The target is Prp, a ribosomal-processing cysteine protease from Lentilactobacillus parabuchneri, and the sequence used here may represent one domain of it. The site comprises one face of a helix, the neighbouring strands and the C-terminal tail. The binder is a 126-residue nanobody (VHH), numbered sequentially along its chain and not by an antibody scheme.

Target sequence: MIQIQVNRTRKTTTIRLWGHSGLASYGHDIVCSAISIMMAQLRDYLSCAEAKDDGSEVSIVAKNLDTGDERLIEAFIGTALQVEAQYPKNVKVVIVHDG

Starting nanobody sequence: QVQLVESGGGLVQAGGSLRLSCAASGNISGDWFVGWYRQTPGSQRELVATIFRLAGSSAGNTNYVDSVKGRFTISGDNAKNTVYLQMSSLKPEDTAVYYCNLRIFLRGSPSEDDYWGQGTQVTVSS

Co-folded model of the target and the binder:
Amino acid sequence: MIQIQVNRTRKTTTIRLWGHSGLASYGHDIVCSAISIMMAQLRDYLSCAEAKDDGSEVSIVAKNLDTGDERLIEAFIGTALQVEAQYPKNVKVVIVHDG
Amino acid sequence: QVQLVESGGGLVQAGGSLRLSCAASGNISGDWFVGWYRQTPGSQRELVATIFRLAGSSAGNTNYVDSVKGRFTISGDNAKNTVYLQMSSLKPEDTAVYYCNLRIFLRGSPSEDDYWGQGTQVTVSS
């Protein structure tokens, strides 16, 4: 199961991705491929983001979000929730709002 | 606490229309995600349509499964805390119990709230 965790605070959004979908072998998993492209889009298009990949987890930390960044994060979250709704056995999305 | 009440189900002839409502009884002031699902006896619950809205936005981002695209429309009314599923060109295979699922993501809260309604029956006769 692919795990996507989105931690939202007032100034920072952190997106963490780990696990495997279990749909197909590596390279043939359409869910894994879709989520990887969604992560790459955030990494490459957010104005102020730090990304890490330690081999087991990919994380993106976005700070100082402008209006364009907020729209990208909205699209990511909405798309991730739709993928979870279609593939509930393969993807889990957790959204946490820290005060 | 939030309670969800689905309504608007019933018996309709093929080609007809129904509008389902999913009304929330509590405050839903955060970001929210609503999914409509349907289930026939002996089958798993299947997704039908979704709407996602950030707090303060008047419009939601919608998505549909292929079998209902062009026939069903999901929409929200924030003033009434209600999400609708407009169903048109109904077919006998649309016969099911329809459920709404609401996920609320409140700022200032470390937890996500997840709610299901009890369902409303839709029966489409041929």

All structures and binding outcomes described here are computational predictions, and none has been measured. In the starting model, the nanobody's CDR1, CDR2 and framework meet the target helix between Glu74 and Gln86, while CDR3 reaches strand residues Ile95 and His97. Each round mutates the working design, the best so far, and is compared with it.

Round 1 combines R103K, S109R and E112D in CDR3. Binder Arg103 forms a salt bridge with target Glu84 near the like-charged Lys92, Ser109 has no stable contact, and Glu112 grazes target Val93. The variant scores below the starting design, which is retained. No reliable pose emerges, so the loss cannot be traced to a particular contact or mutation.

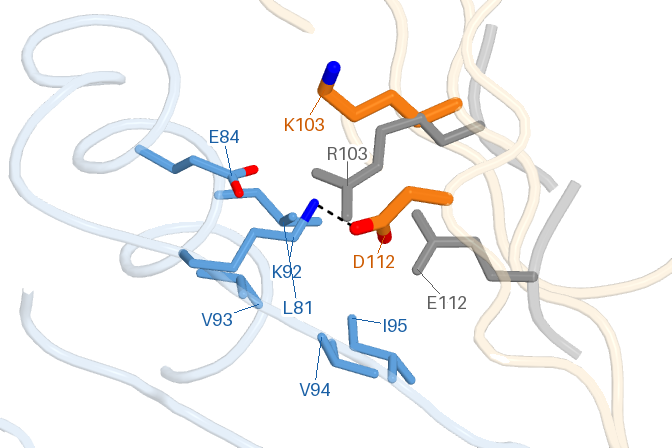
R103K and E112D near target Glu84, Lys92 and Val93, with old side chains in gray, new ones in orange and target residues in blue. These views use one predicted model apiece and draw its polar contacts as dashes; the text goes by what most predictions agree on, which may be fewer bonds.

Round 2 tests G108N, at a CDR3 glycine that only brushes target His97. Predicted binding is stronger, and the variant becomes the working design. Asn108 makes a backbone-to-backbone hydrogen bond with His97 and also hydrogen-bonds to the backbone of target Gly99. Replacing a flexible glycine with a small polar residue may steady the loop against the target's tail.

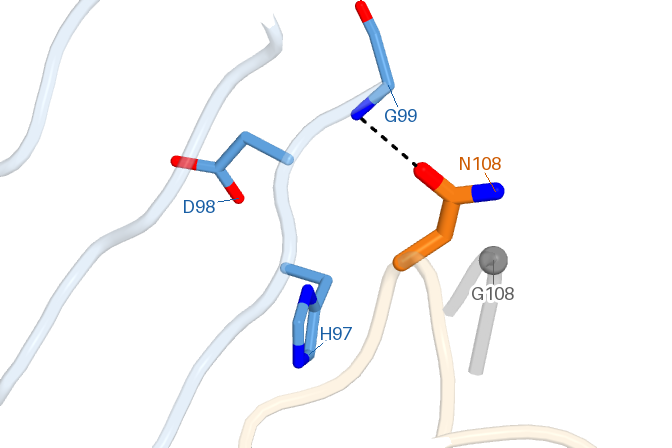
G108N beside target His97, Asp98 and Gly99, with the old binder laid onto the new pose.

Round 3 introduces D114N at a CDR3 position with no lasting target contact. The mutation is expected to enhance affinity and is carried forward. Asn114 also stays clear of the target, so the contacts do not explain the gain, although removing a negative charge could affect the loop indirectly.

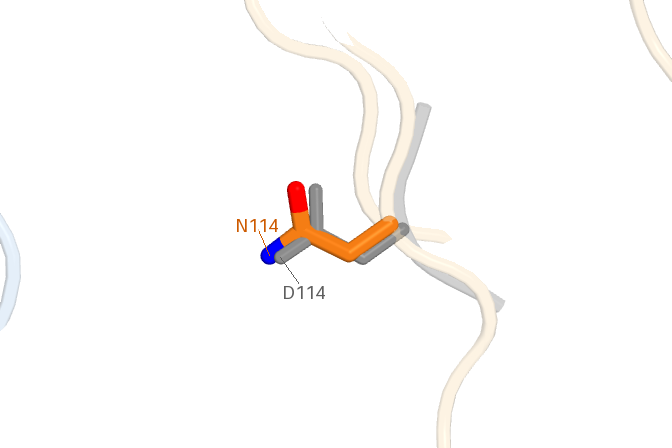
D114N, with no target residue close enough to be drawn.

Round 4 makes F33Y in CDR1, F52S in CDR2 and P110V in CDR3. Phe33 rests on target Leu81 and Ala85, Phe52 covers Ile77, Gly78 and Leu81, and Pro110 lightly touches Val94 and Val96. This combination comes out far behind in the prediction and is dropped. The complex cannot be modelled with confidence. Added polarity against a nonpolar helix face is a plausible cause, but the proline change could also contribute.

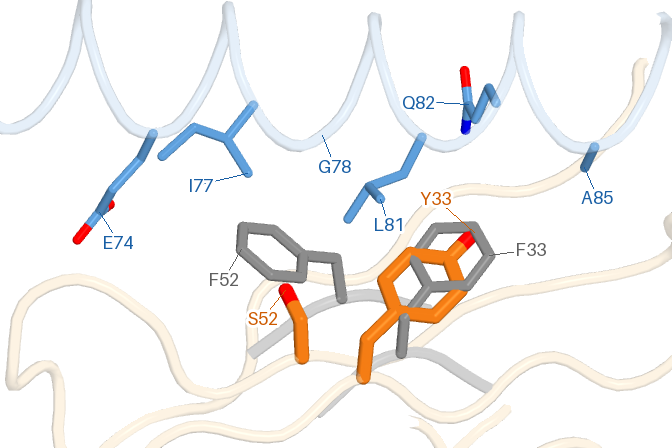
F33Y and F52S at the target helix, including Ile77, Gly78, Leu81 and Ala85.

Round 5 pairs F52N with F105Y. Binder Phe52 lies over target Ile77, Gly78 and Leu81, and Phe105 in CDR3 sits against Leu81 and Ile95. The pair ranks far worse and is discarded. The pose shifts: Asn52 has no steady contact, and Tyr105 meets Ile77 and Leu81 but not Ile95. Binder Asn108 loses its backbone bond with His97, and Asp31 approaches the like-charged target Glu74. Either mutation could have disturbed the hydrophobic packing that positions the loops.

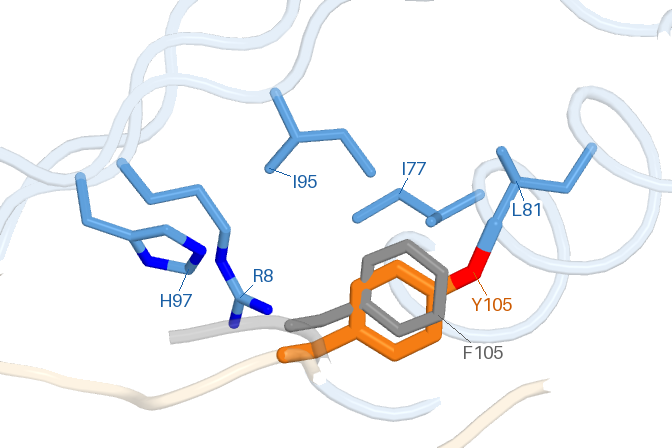
F105Y among target Ile77, Leu81, Ile95 and His97, with the old binder laid onto the new pose.

In round 6, the mutations are D31F, F33L and F52Y. Asp31 in CDR1 touches and hydrogen-bonds to target His97, while Phe33 and Phe52 share the helix face around Leu81. Predicted binding is much weaker, and the working design stands. With the pose uncertain, the loss of the Asp31 carboxylate cannot be separated from the changes at the helix.

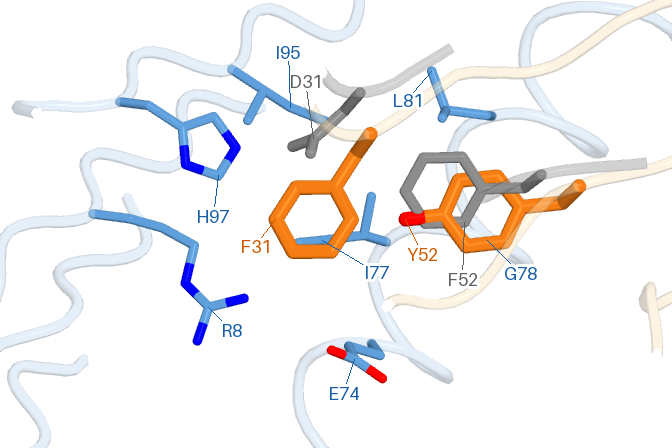
F52Y and D31F near target Arg8, Ile77, Leu81 and His97.

Round 7 brings together F33W, N108D and S109F. Phe33 contacts target Leu81 and Ala85, Asn108 bonds to the backbone of His97 and Gly99, and Ser109 skims Ile95 and Val96. The variant scores far below the working design and is set aside. Its placement is unresolved. The larger rings may crowd the interface, or the new carboxylate may be repelled near target Asp98.

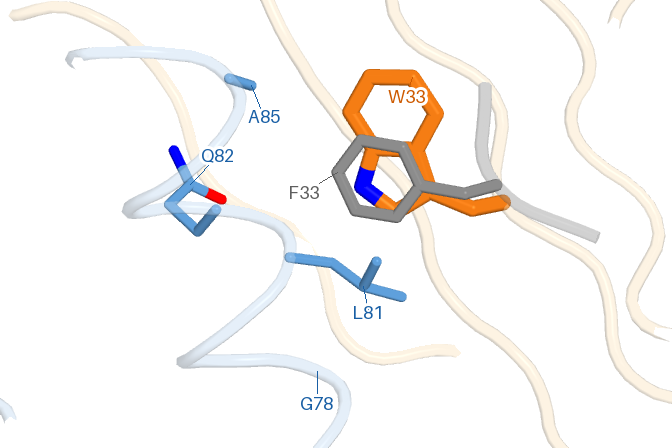
F33W beside target Gly78, Leu81, Gln82 and Ala85.

Round 8 tests N108F alone, replacing the asparagine that hydrogen-bonds to target His97 and Gly99. It ranks worse, so Asn108 stays. Phe108 keeps the backbone pairing with His97 and lies against Asp98 and Gly99, but the hydrogen bond to Gly99 is gone. A nonpolar ring appears to suit this polar tail less well than an amide does.

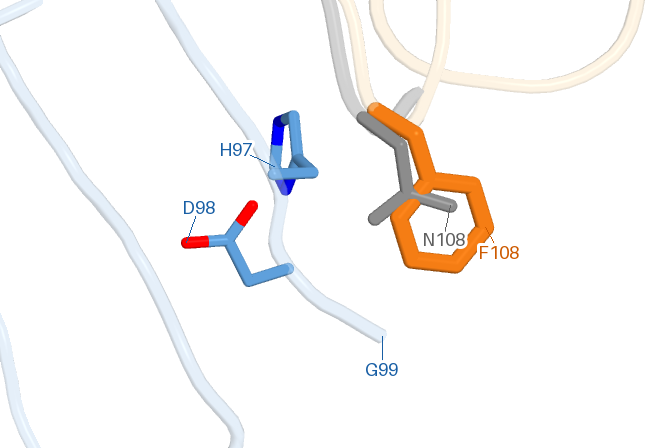
N108F next to target His97, Asp98 and Gly99.

Round 9 applies F33Y, F105D and S109W. Phe33 touches target Leu81 and Ala85, Phe105 spans Leu81 and Ile95, and Ser109 makes only glancing contact with the strand. The set is expected to reduce affinity sharply and is not kept. No dependable pose is found. A carboxylate between aliphatic side chains would be costly, though this round does not isolate that effect.

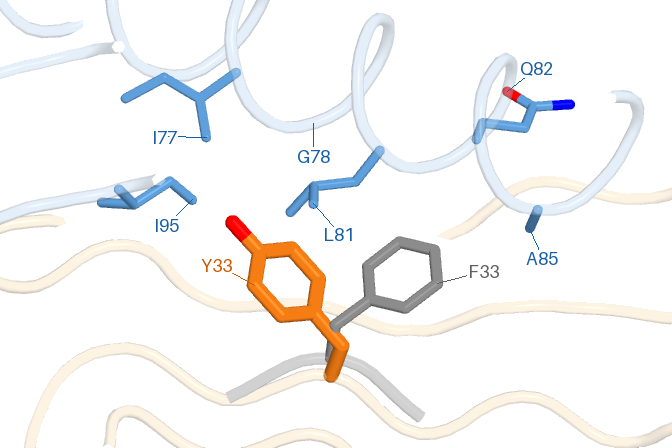
F33Y near target Leu81, Gln82 and Ala85, with the variant laid onto the earlier design's pose.

Round 10 makes the single mutation F105H, at the ring between target Leu81 and Ile95. The variant comes out far behind in the prediction, and Phe105 is retained. The model no longer settles on a binding mode. Histidine is aromatic but smaller and more polar, which suggests that this position needs a fully nonpolar side chain. The tyrosine and aspartate combinations are consistent with that reading.

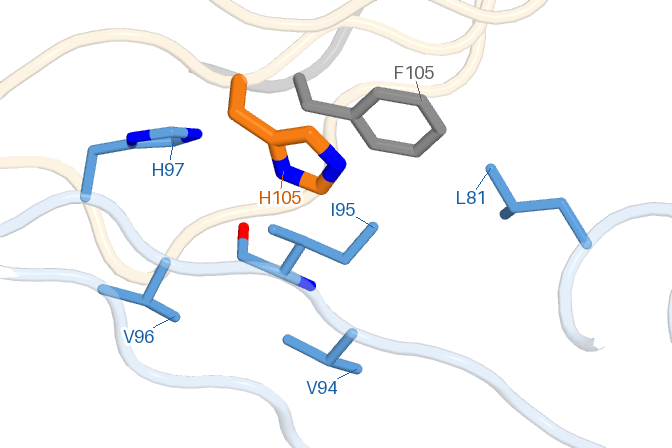
F105H near target Leu81, Ile95 and His97.

Round 11 introduces F52L, where the binder's ring covers target Ile77, Gly78 and Leu81. It scores above the working design and replaces it. Leu52 contacts just Ile77, and binder Phe33 leaves Ala85, but Ser57 in CDR2 gains a hydrogen bond to target Glu74. A smaller side chain that remains hydrophobic may let CDR2 sit more comfortably on the helix.

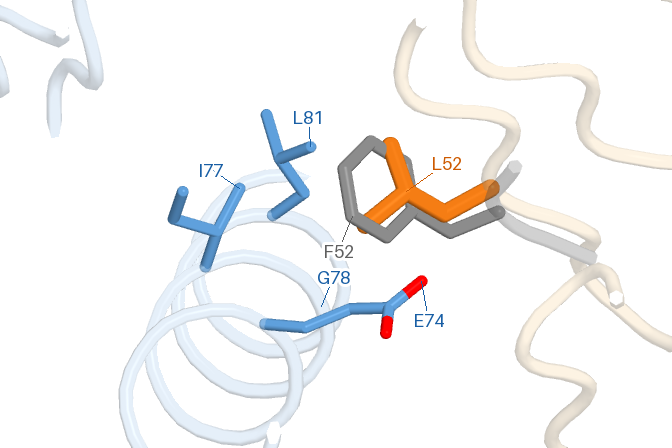
F52L against target Glu74, Ile77, Gly78 and Leu81.

Round 12 combines V34A, L52F and S109T. Val34 in CDR1 has no persistent target contact, Leu52 rests on target Ile77, and Ser109 grazes Ile95 and Val96. Predicted binding is weaker, and none of the mutations is adopted. Ala34 and Thr109 behave like the residues they replace. Phe52 regains Gly78 and Leu81, but the Ser57 bond to Glu74 disappears, as do the contacts of binder Asp31 and Leu54 with target Arg8. This resembles round 11 in reverse and points to position 52, without excluding the other mutations.

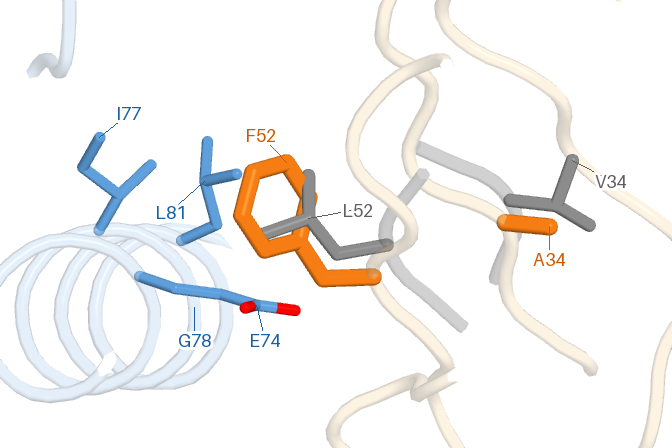
L52F and V34A, shown with target Glu74, Ile77, Gly78 and Leu81.

Round 13 pairs R107Q with S109T in CDR3. Arg107 leans on and hydrogen-bonds to target His97, and Ser109 is at the margin of Ile95 and Val96. The pair ranks better, and both mutations enter the working design. Gln107 lies along His97, Asp98 and Gly99 and bonds to the Asp98 backbone, while Thr109 remains marginal. Binder Phe105 gains a backbone hydrogen bond to His97, and Asn108 loses its bond to Gly99. A closer fit to the tail may explain the gain, but neither mutation is tested alone.

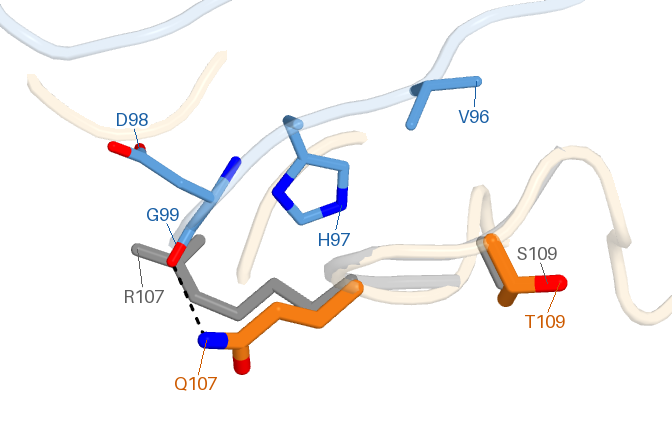
R107Q and S109T along target Val96, His97, Asp98 and Gly99.

Round 14 tests L54Y, at a CDR2 leucine lying against target Arg8 and Glu74. The mutation is expected to reduce affinity substantially and is rejected. Tyr54 keeps both contacts and adds Ile77, and binder Asp31 and Asn108 gain hydrogen bonds to His97 and Gly99, respectively. However, the bonds from binder Ala55 to Arg8, Ser57 to Glu74 and Phe105 to His97 are lost. The bulkier ring probably displaces its neighbours.

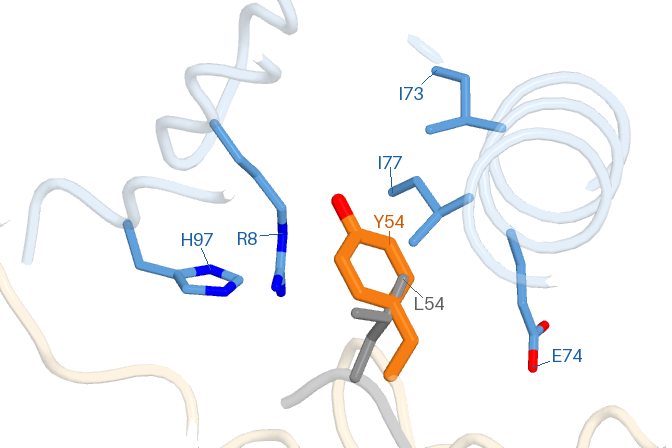
L54Y among target Arg8, Glu74 and Ile77.

Round 15 examines E112D alone, shortening a CDR3 side chain that brushes target Lys92 and Val93. The variant scores far below the working design, so Glu112 remains. Asp112 forms a salt bridge with Lys92, and binder Thr50, Leu52 and Arg103 gain contacts. Meanwhile, binder Asp31, Leu47 and Asn61 lose their packing against His97, Gln86 and Glu74, respectively. These exchanges do not clearly explain so large a drop, and they show that a new salt bridge need not improve a design.

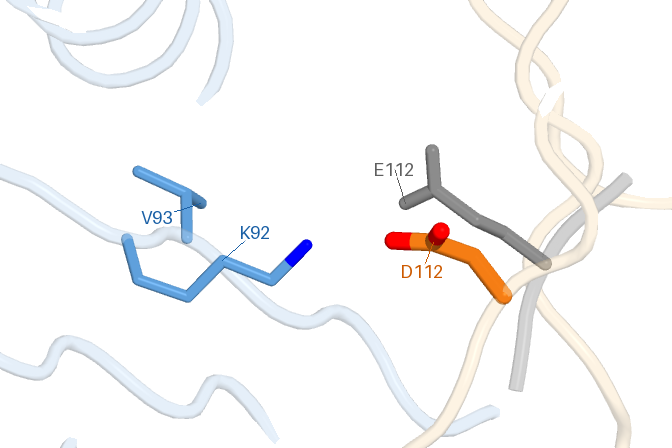
E112D beside target Lys92 and Val93.

Round 16 makes F33L, L52F and Q107E. Phe33 touches target Leu81, Leu52 touches Ile77, and Gln107 runs along the tail, bonded to the Asp98 backbone. The combination comes out behind in the prediction and is not carried forward. Leu33 keeps Leu81 and Phe52 spreads across the helix, but Glu107 retains only Gly99. New polar contacts from binder Asn61 to Glu74 and Glu112 to Lys92 do not compensate. Repulsion from Asp98 may contribute, as may either hydrophobic swap.

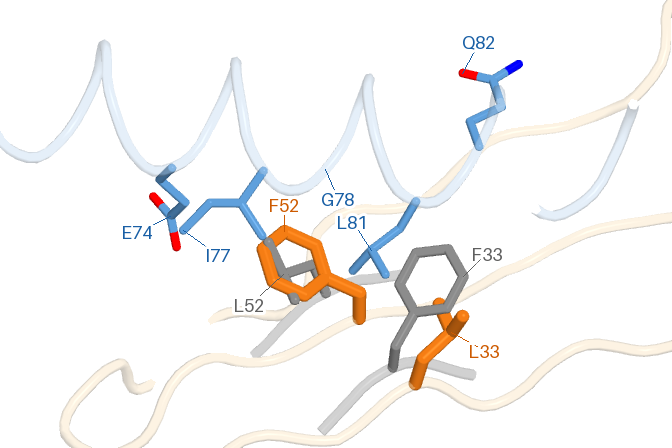
L52F and F33L on the target helix around Ile77, Gly78 and Leu81.

Round 17 introduces L54K, again at the leucine between target Arg8 and Glu74. Predicted binding is far weaker, and Leu54 is kept. No trustworthy pose results. Lysine could pair with Glu74 but would also bring positive charge close to Arg8. Together with L54Y, this suggests a preference for a compact, uncharged hydrophobic residue.

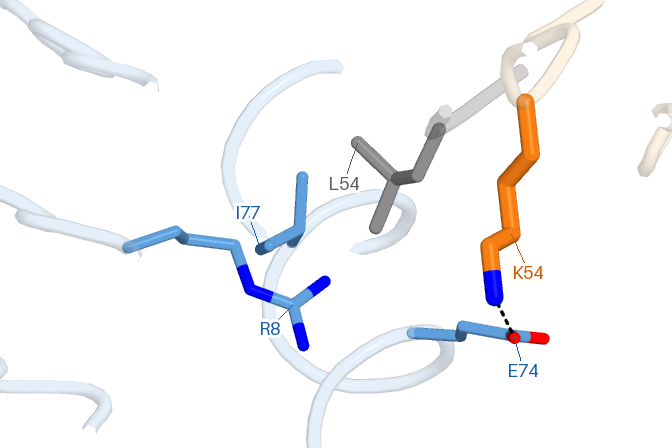
L54K near target Arg8, Glu74 and Ile77.

Round 18 isolates F33L, at the CDR1 ring resting on target Leu81. It ranks worse, leaving the working design unchanged. Leu33 still contacts Leu81, binder Leu52 now reaches it too, and Glu112 pairs with target Lys92, while framework Leu47 loses Gln86. The smaller side chain may cover the helix less fully, though the contacts offer no clear explanation.

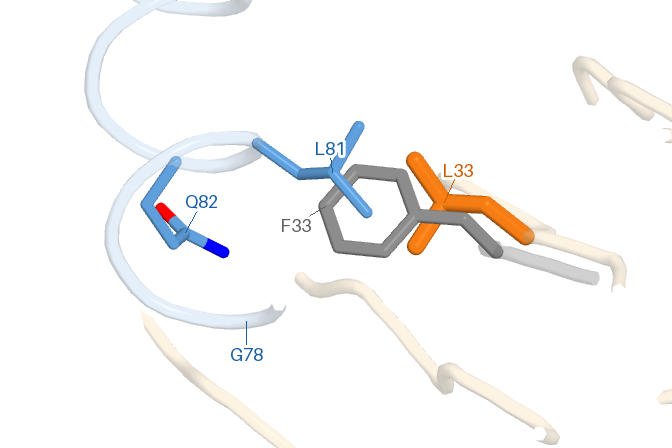
F33L beside target Gly78, Leu81 and Gln82.

Round 19 combines D31E, F33L and A55I. Asp31 forms a salt bridge with target Arg8 and touches His97, Phe33 lies on Leu81, and Ala55 in CDR2 hydrogen-bonds to Arg8 through its backbone. The variant scores above the working design, and all three mutations are adopted. Glu31 preserves the salt bridge and packs against both Arg8 and His97, Leu33 stays on Leu81, and Ile55 keeps the backbone bond while reaching Gly99. Binder Leu52 adds Leu81 and Leu54 adds Ile77, although Leu47 loses Gln86. Because F33L alone ranks worse, the gain probably depends on D31E, A55I or the way the mutations act together.

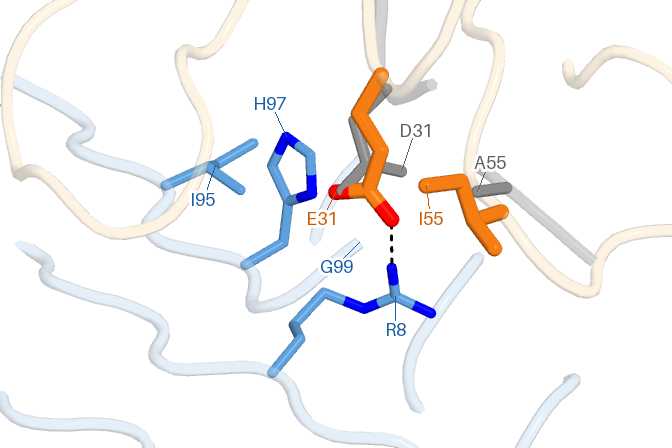
D31E and A55I near target Arg8, His97 and Gly99.

The round 19 variant is the best design overall. It carries D31E, F33L, F52L, A55I, R107Q, G108N, S109T and D114N, ranks far better than the starting nanobody, and has a confidently predicted interface.

Final nanobody sequence: QVQLVESGGGLVQAGGSLRLSCAASGNISGEWLVGWYRQTPGSQRELVATILRLIGSSAGNTNYVDSVKGRFTISGDNAKNTVYLQMSSLKPEDTAVYYCNLRIFLQNTPSEDNYWGQGTQVTVSS

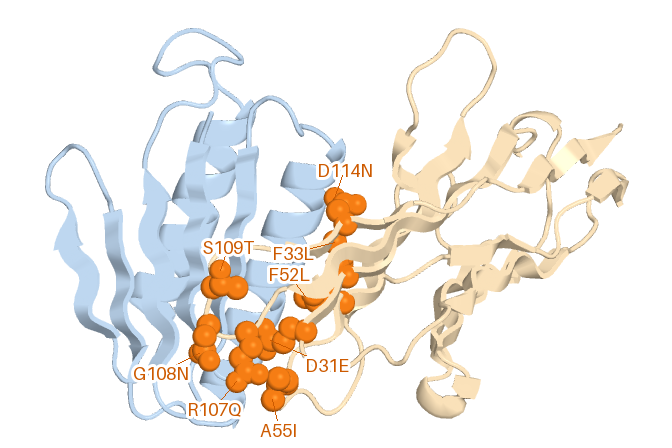
The whole final complex, with the target in pale blue, the binder in pale orange and side chains that differ from the start as orange spheres.

The predictions favor a binder that covers target Ile77, Leu81 and Ile95 with nonpolar side chains of suitable size. That means phenylalanine at binder position 105 and leucine at 52 and 54. Position 33 also meets Leu81, with phenylalanine preferred in isolation and leucine accommodated alongside Glu31 and Ile55.

Around this core, the favored design places an acidic residue at 31 against target Arg8 and neutral amides at 107 and 108 along the tail, with backbone hydrogen bonds to His97. Binder Ile55 links Arg8 to Gly99, Ser57 and Asn61 hydrogen-bond to target Glu74, and Arg103 pairs with Glu84. The predictions disfavor polar replacements at 105, tyrosine or lysine at 54, phenylalanine at 108 and aspartate at 112. Polar residues at 52 and acidic residues at 107 or 108 also appear best avoided, although that evidence comes only from combined mutations.